Student: The target is a DUF2384 domain-containing protein from a Chloroflexota bacterium, possibly just one domain of it, and the binder is a 75-residue minibinder.

Target sequence: MTVASPYADEVRRVRALGIETGDIARATGAAMATVTSWIRSERRPSAGYRDRLMDLVAIVDRLATTMDEAYVPLWLNKPIPALGDERPLIAIRKGRYRDVSRLVAELENSSFA

Starting binder sequence: SKEAEETLKNYKEALALKKKYPGLAKVTPGNAKDSYEAYKADPSAFNLEDFRAAVEFFLEDLESDLKILERKARQ

Predicted starting complex, target first:
Amino acid sequence: MTVASPYADEVRRVRALGIETGDIARATGAAMATVTSWIRSERRPSAGYRDRLMDLVAIVDRLATTMDEAYVPLWLNKPIPALGDERPLIAIRKGRYRDVSRLVAELENSSFA
Amino acid sequence: SKEAEETLKNYKEALALKKKYPGLAKVTPGNAKDSYEAYKADPSAFNLEDFRAAVEFFLEDLESDLKILERKARQ
């Protein structure tokens, strides 16, 4: 029982914000059992899943500074017109991290009003 | 094995749906293609749960885009 895997820590942290295992599976493209194995440090994510997981973590961290933490999971599941009515979770899975990041940057900058 | 055969069938049906509608051409199979290629290369090392999830995501993407196309056709 070790915490040597930083990915297990990241998945646990994201879940603490209310993002369910099923949402992490959807954002990474992994099966729920595979995500559970990361949480338990039984397996490490392969490169493709790792990239999507870290994209999700980066977006979550930034969103948490721009809105109530309770809203983060809701925003990630909301179809957004600027993404072609796609949910940010799905956009992340499809490799559209930069599109999602641009929207988050707009949220970060809107506090200047 | 029976679950693997059903997942392969679902993958091929998803490919057929994608081909049937030109507006779905941009939808990629994503991880489902990688899983299918891995199965062909070494069935004994194959992860069926990941393949099934990937095929489900591929189908969801196809259905989501099809729903958008149908909505636009009614406007």

Where do they meet?

Tutor: All the structures and binding changes here come from computer predictions, with nothing measured. The site spans the target's helical R26, T34, R93 and K94 and nearby loops. From the binder's third helix, D50 hydrogen-bonds to target T34, A53 rests on target A31, and F57 lies against target R26, G29 and R93. Binder E60, D61 and R71 form salt bridges with target R26, R93 and D85, respectively, and D61 also touches target K94.

Student: Each round mutates the working design, the best so far. What does F57V do to target engagement?

Tutor: It probably weakens it. The binder's phenylalanine covers target G29 and the side chains of R26 and R93, whereas valine yields no reliable pose. A short, branched side chain presumably cannot span that surface.

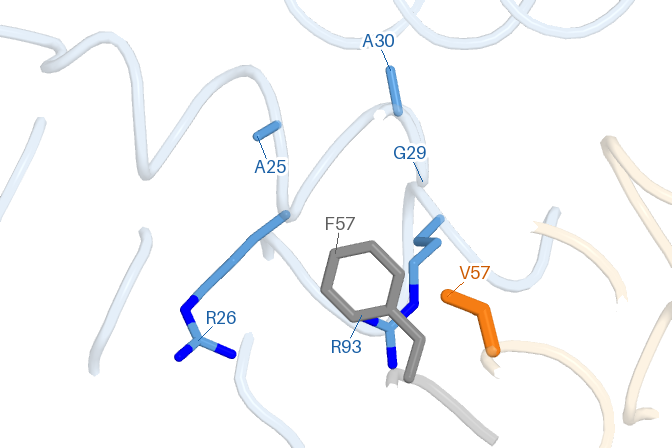
F57V near target R26, G29 and R93, with the old side chain in gray, the new one in orange and target residues in blue. Each close-up shows one of several predicted models, with close polar atoms joined by dashes; a bond that most other predictions lack is treated as absent in the text.

Student: Is F57H likely to harm binding?

Tutor: Yes, it is likely harmful, and again the complex cannot be placed with confidence. Histidine keeps a flat ring, but a smaller, more polar one, which may cover target G29 and the two arginines less well.

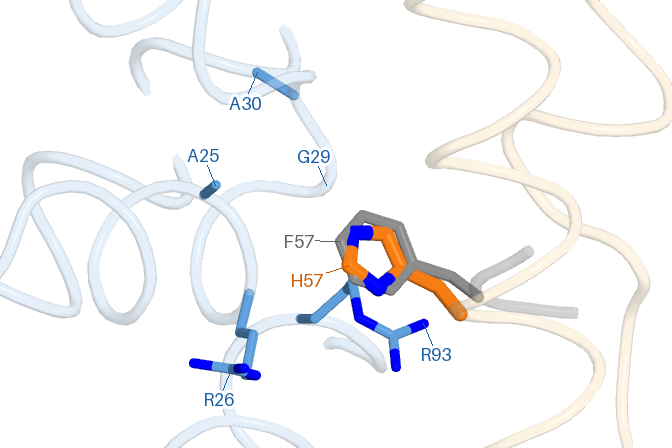
F57H beside target R26, G29 and R93.

Student: Does E70A make a better, worse or equivalent binder?

Tutor: About equivalent, as predicted. Neither side chain makes a lasting contact with the target, so the lost charge seems to matter little. The working design keeps E70.

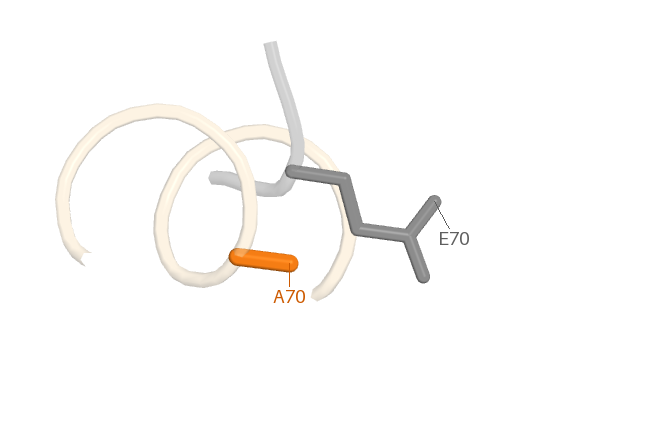
E70A, with no target residue close enough to draw.

Student: Could you check whether D50E gives the target a stronger partner?

Tutor: Yes, a stronger one is predicted. Aspartate hydrogen-bonds to target T34. Glutamate keeps that bond, packs against T34 and adds a hydrogen bond to target Y49, plausibly because it is one methylene longer. Binder F46 also settles against target T34 and R43. E50 joins the working design.

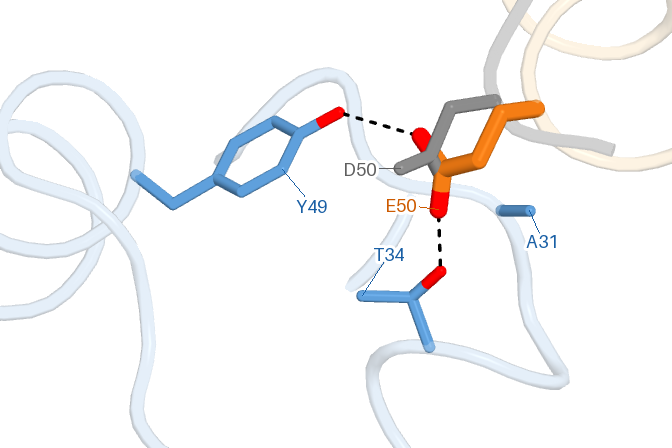
D50E with target A31, T34 and Y49.

Student: True or false: F46Q strengthens binding.

Tutor: False; predicted binding gets weaker. The binder's glutamine still touches target R43 and even hydrogen-bonds to it, but the phenylalanine's contact with target T34 is gone. The ring's broad packing seems worth more than the new bond.

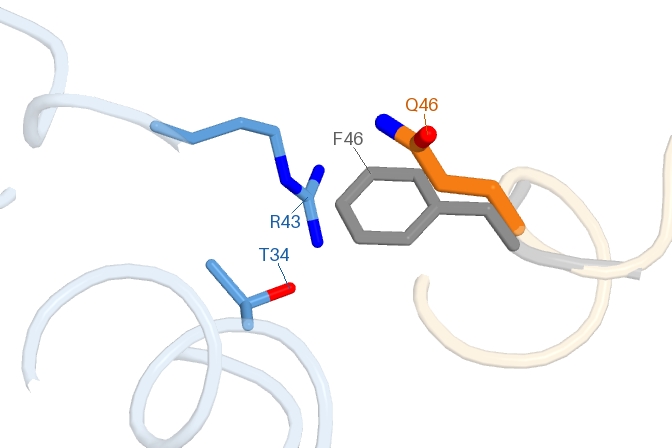
F46Q next to target T34 and R43.

Student: With F57E, would the binder hold on more firmly?

Tutor: No, much less firmly in the prediction, and no dependable pose emerges. An acid between target R26 and R93 sounds attractive, but it gives up the ring that lies against them and G29. This spot appears to need packing more than an opposite charge.

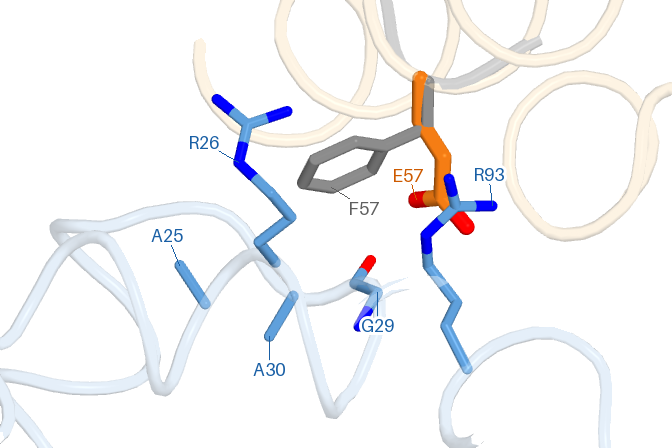
F57E laid onto the earlier design's pose, near target R26, G29 and R93.

Student: What do you expect of E50L?

Tutor: Probably far weaker engagement. Leucine cannot make the glutamate's hydrogen bonds to target T34 and Y49, and the binder's placement becomes uncertain. Nonpolar bulk is apparently a poor substitute beside those hydroxyl groups.

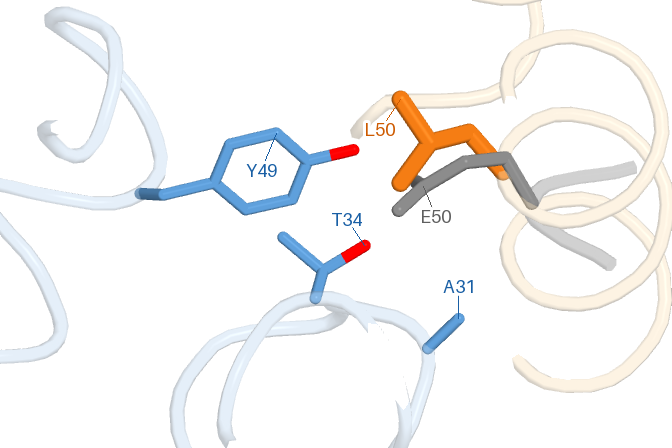
E50L with target A31, T34 and Y49.

Student: Is D61N likely to be damaging?

Tutor: Yes, binding likely suffers. The binder's aspartate forms a salt bridge with target R93 and rests against K94, while asparagine gives no trustworthy pose. The two side chains are nearly the same size, which points to the negative charge as the useful feature.

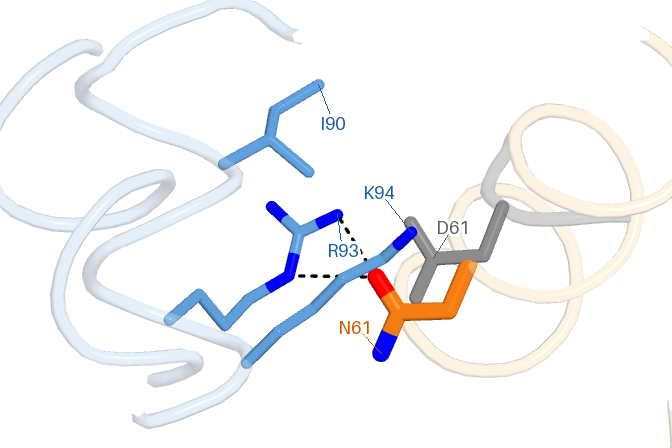
D61N beside target I90, R93 and K94.

Student: How does F57Y rate: better, worse or equivalent?

Tutor: A better binder, by prediction. Tyrosine preserves the ring's packing on target R26, G29 and R93, and adds hydrogen bonds to the backbone of target A25, R26 and A30. Its hydroxyl seems to supply a polar anchor without sacrificing coverage. The working design now carries E50 and Y57.

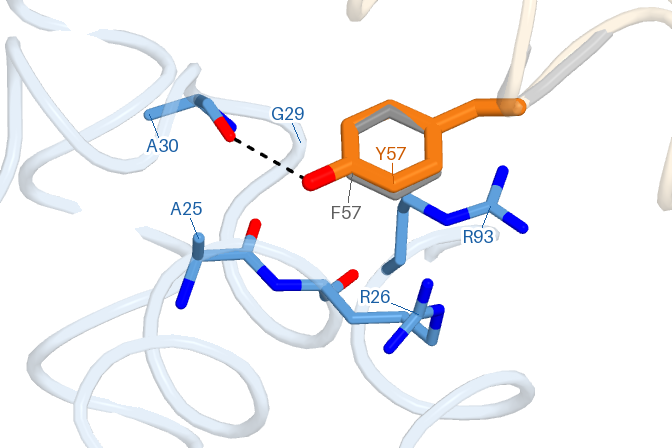
F57Y among target A25, R26, G29, A30 and R93.

Student: Does going back with E50D give the target a stronger partner?

Tutor: No, the modelled partner is weaker. Aspartate holds the hydrogen bond to target T34 but loses the one to Y49, and binder F46 comes away from target T34 and R43. This mirrors the D50E round and supports the idea that the extra length helps.

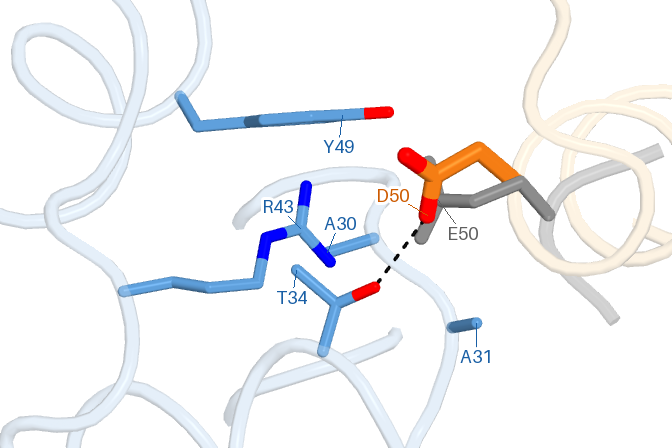
E50D near target T34, R43 and Y49.

Student: True or false: Y57K improves binding.

Tutor: False; it is predicted to get far weaker, with no convincing pose. Lysine removes both the ring and the hydroxyl that reaches the target backbone. It also brings a positive charge near target R26 and R93, which probably repel it.

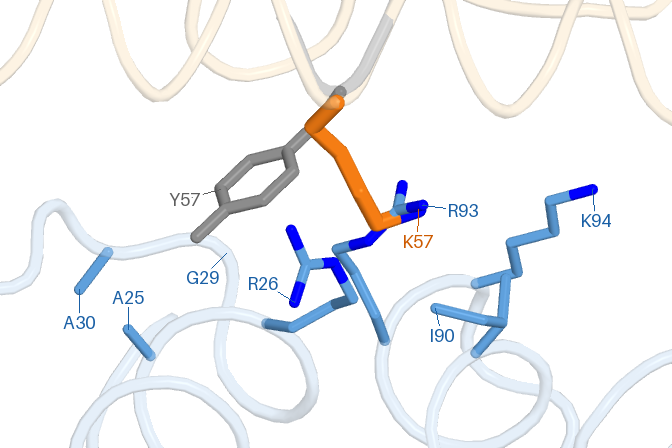
Y57K laid onto the earlier design's pose, near target R26, G29 and R93.

Student: Would F46D give a firmer hold?

Tutor: No, the computed hold is looser. The ring's packing on target T34 and R43 disappears, and aspartate finds no steady partner, even in that arginine. Binder N31 gains a hydrogen bond to the backbone of target G29, but apparently too little to compensate. As with glutamine, a polar group falls short of the ring.

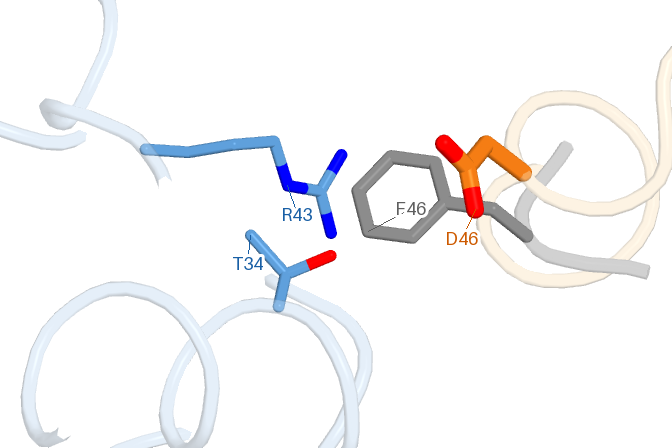
F46D with target T34 and R43.

Student: What is the forecast for F46Y+E60Q+D61V?

Tutor: Probably much weaker engagement, with the pose left unresolved. In the working design, F46 touches target T34 and R43, E60 pairs with target R26, and D61 pairs with target R93 and K94. Neutralizing both acids is a plausible cause, in keeping with D61N, but the mutations come together, so tyrosine at 46 cannot be judged separately.

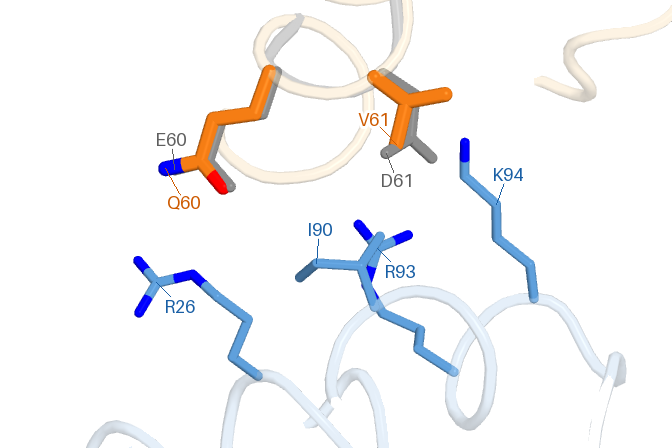
E60Q and D61V laid onto the earlier design's pose, near target R26, R93 and K94.

Student: Is D61R likely to hurt?

Tutor: Yes, likely a great deal, and no credible pose remains. The binder's salt bridges to target R93 and K94 depend on an acid. Arginine instead offers them a bulky positive group, so repulsion probably adds to the loss.

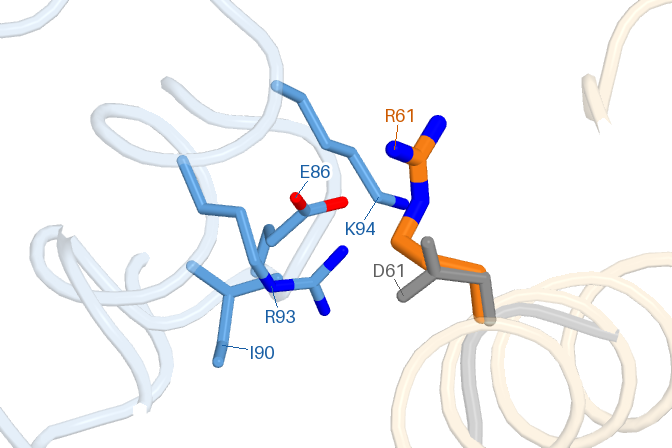
D61R laid onto the earlier design's pose, near target E86, R93 and K94.

Student: Is E50H+A53Q+E56N better, worse or equivalent?

Tutor: A far worse binder is predicted, with no settled placement. Histidine replaces the glutamate bonded to target T34 and Y49, and glutamine may crowd the spot where alanine meets target A31. Binder E56 has no steady contact to lose. The blame cannot be assigned to any one mutation.

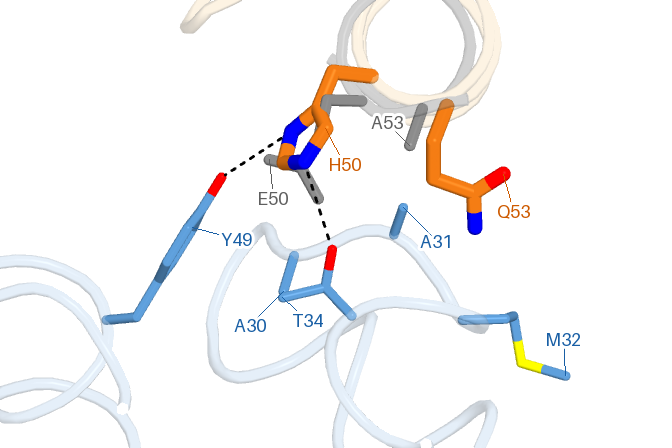
E50H and A53Q near target A31, T34 and Y49.

Student: Does K12E+P29E+Y57F give the target a stronger partner?

Tutor: Yes, a far stronger one in the prediction. Binder positions 12 and 29, in the first and second helices, make no steady target contact before or after. F57 keeps the ring's packing but loses the backbone hydrogen bonds, and E50 loses its bond to target Y49. Meanwhile binder V27 gains contact with target K94, binder T28 with target R93, and binder F46 with target A33.

Since tyrosine beats phenylalanine when compared alone, the gain probably comes from K12E, P29E or both. They might reposition the second helix or make the binder's overall charge suit this basic site, but their own contacts do not explain it. All three mutations enter the working design.

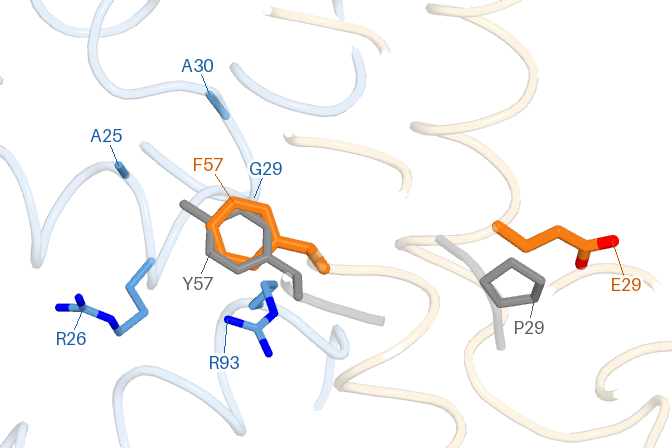
Y57F and P29E, with target R26, G29 and R93 among the residues drawn.

Student: Would A53G+D61R+R71V make the binder hold more firmly?

Tutor: No, far less firmly as modelled, and the pose becomes unreliable. Glycine removes the methyl resting on target A31, and valine replaces the arginine that now touches target G84 and hydrogen-bonds to its backbone. D61R again sets a positive charge against target R93 and K94. It is very costly alone in its earlier round, so it could suffice here, leaving the other two effects unknown.

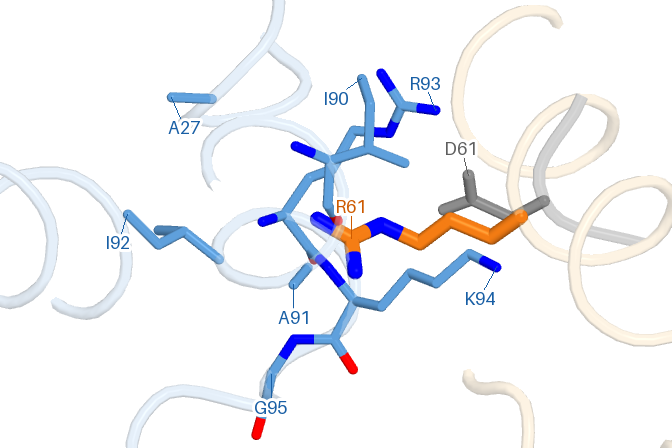
D61R laid onto the earlier design's pose, near target I90, R93 and K94.

Student: Which design is best overall?

Tutor: The one carrying K12E+P29E+D50E relative to the start, with F57 restored. Its predicted binding is far better than the starting design's, and its interface is modelled with confidence.

Its sequence is: SKEAEETLKNYEEALALKKKYPGLAKVTEGNAKDSYEAYKADPSAFNLEEFRAAVEFFLEDLESDLKILERKARQ

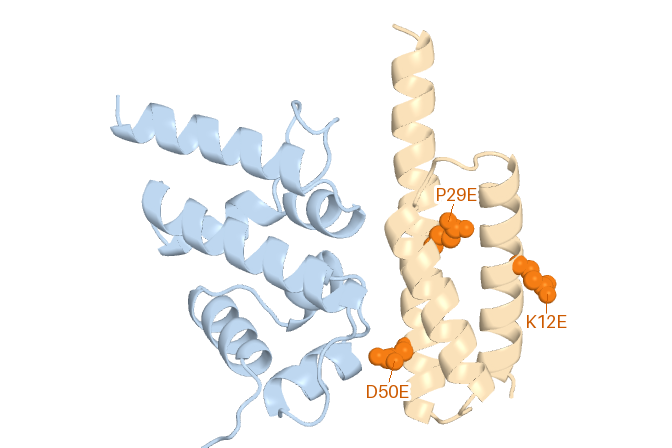
The whole final complex, with the target in pale blue, the binder in pale orange and side chains that differ from the start as orange spheres.

Student: So what does this target want from a binder?

Tutor: The predictions favor a large aromatic ring at binder position 57, against target R26, G29 and R93. Phenylalanine serves, and tyrosine does better in the direct comparison, though it is untested alongside E12 and E29. They favor phenylalanine at 46, lying on target A33, T34, S37 and R43, and glutamate at 50, hydrogen-bonded to target T34.

They also favor acids facing target R93 and K94. The clearest case is binder D61, and in the final model E60 pairs with R93 and D65 with K94, although D65 also sits near the like-charged target E86. Binder A53 on target A31 and binder R71 at target G84 contribute contacts, but neither is tested alone. E12 and E29 are worth keeping together.

The predictions argue against small or charged side chains or histidine at 57, glutamine or aspartate at 46, a shorter acid or leucine at 50, and neutralizing or, above all, reversing the charge at 61.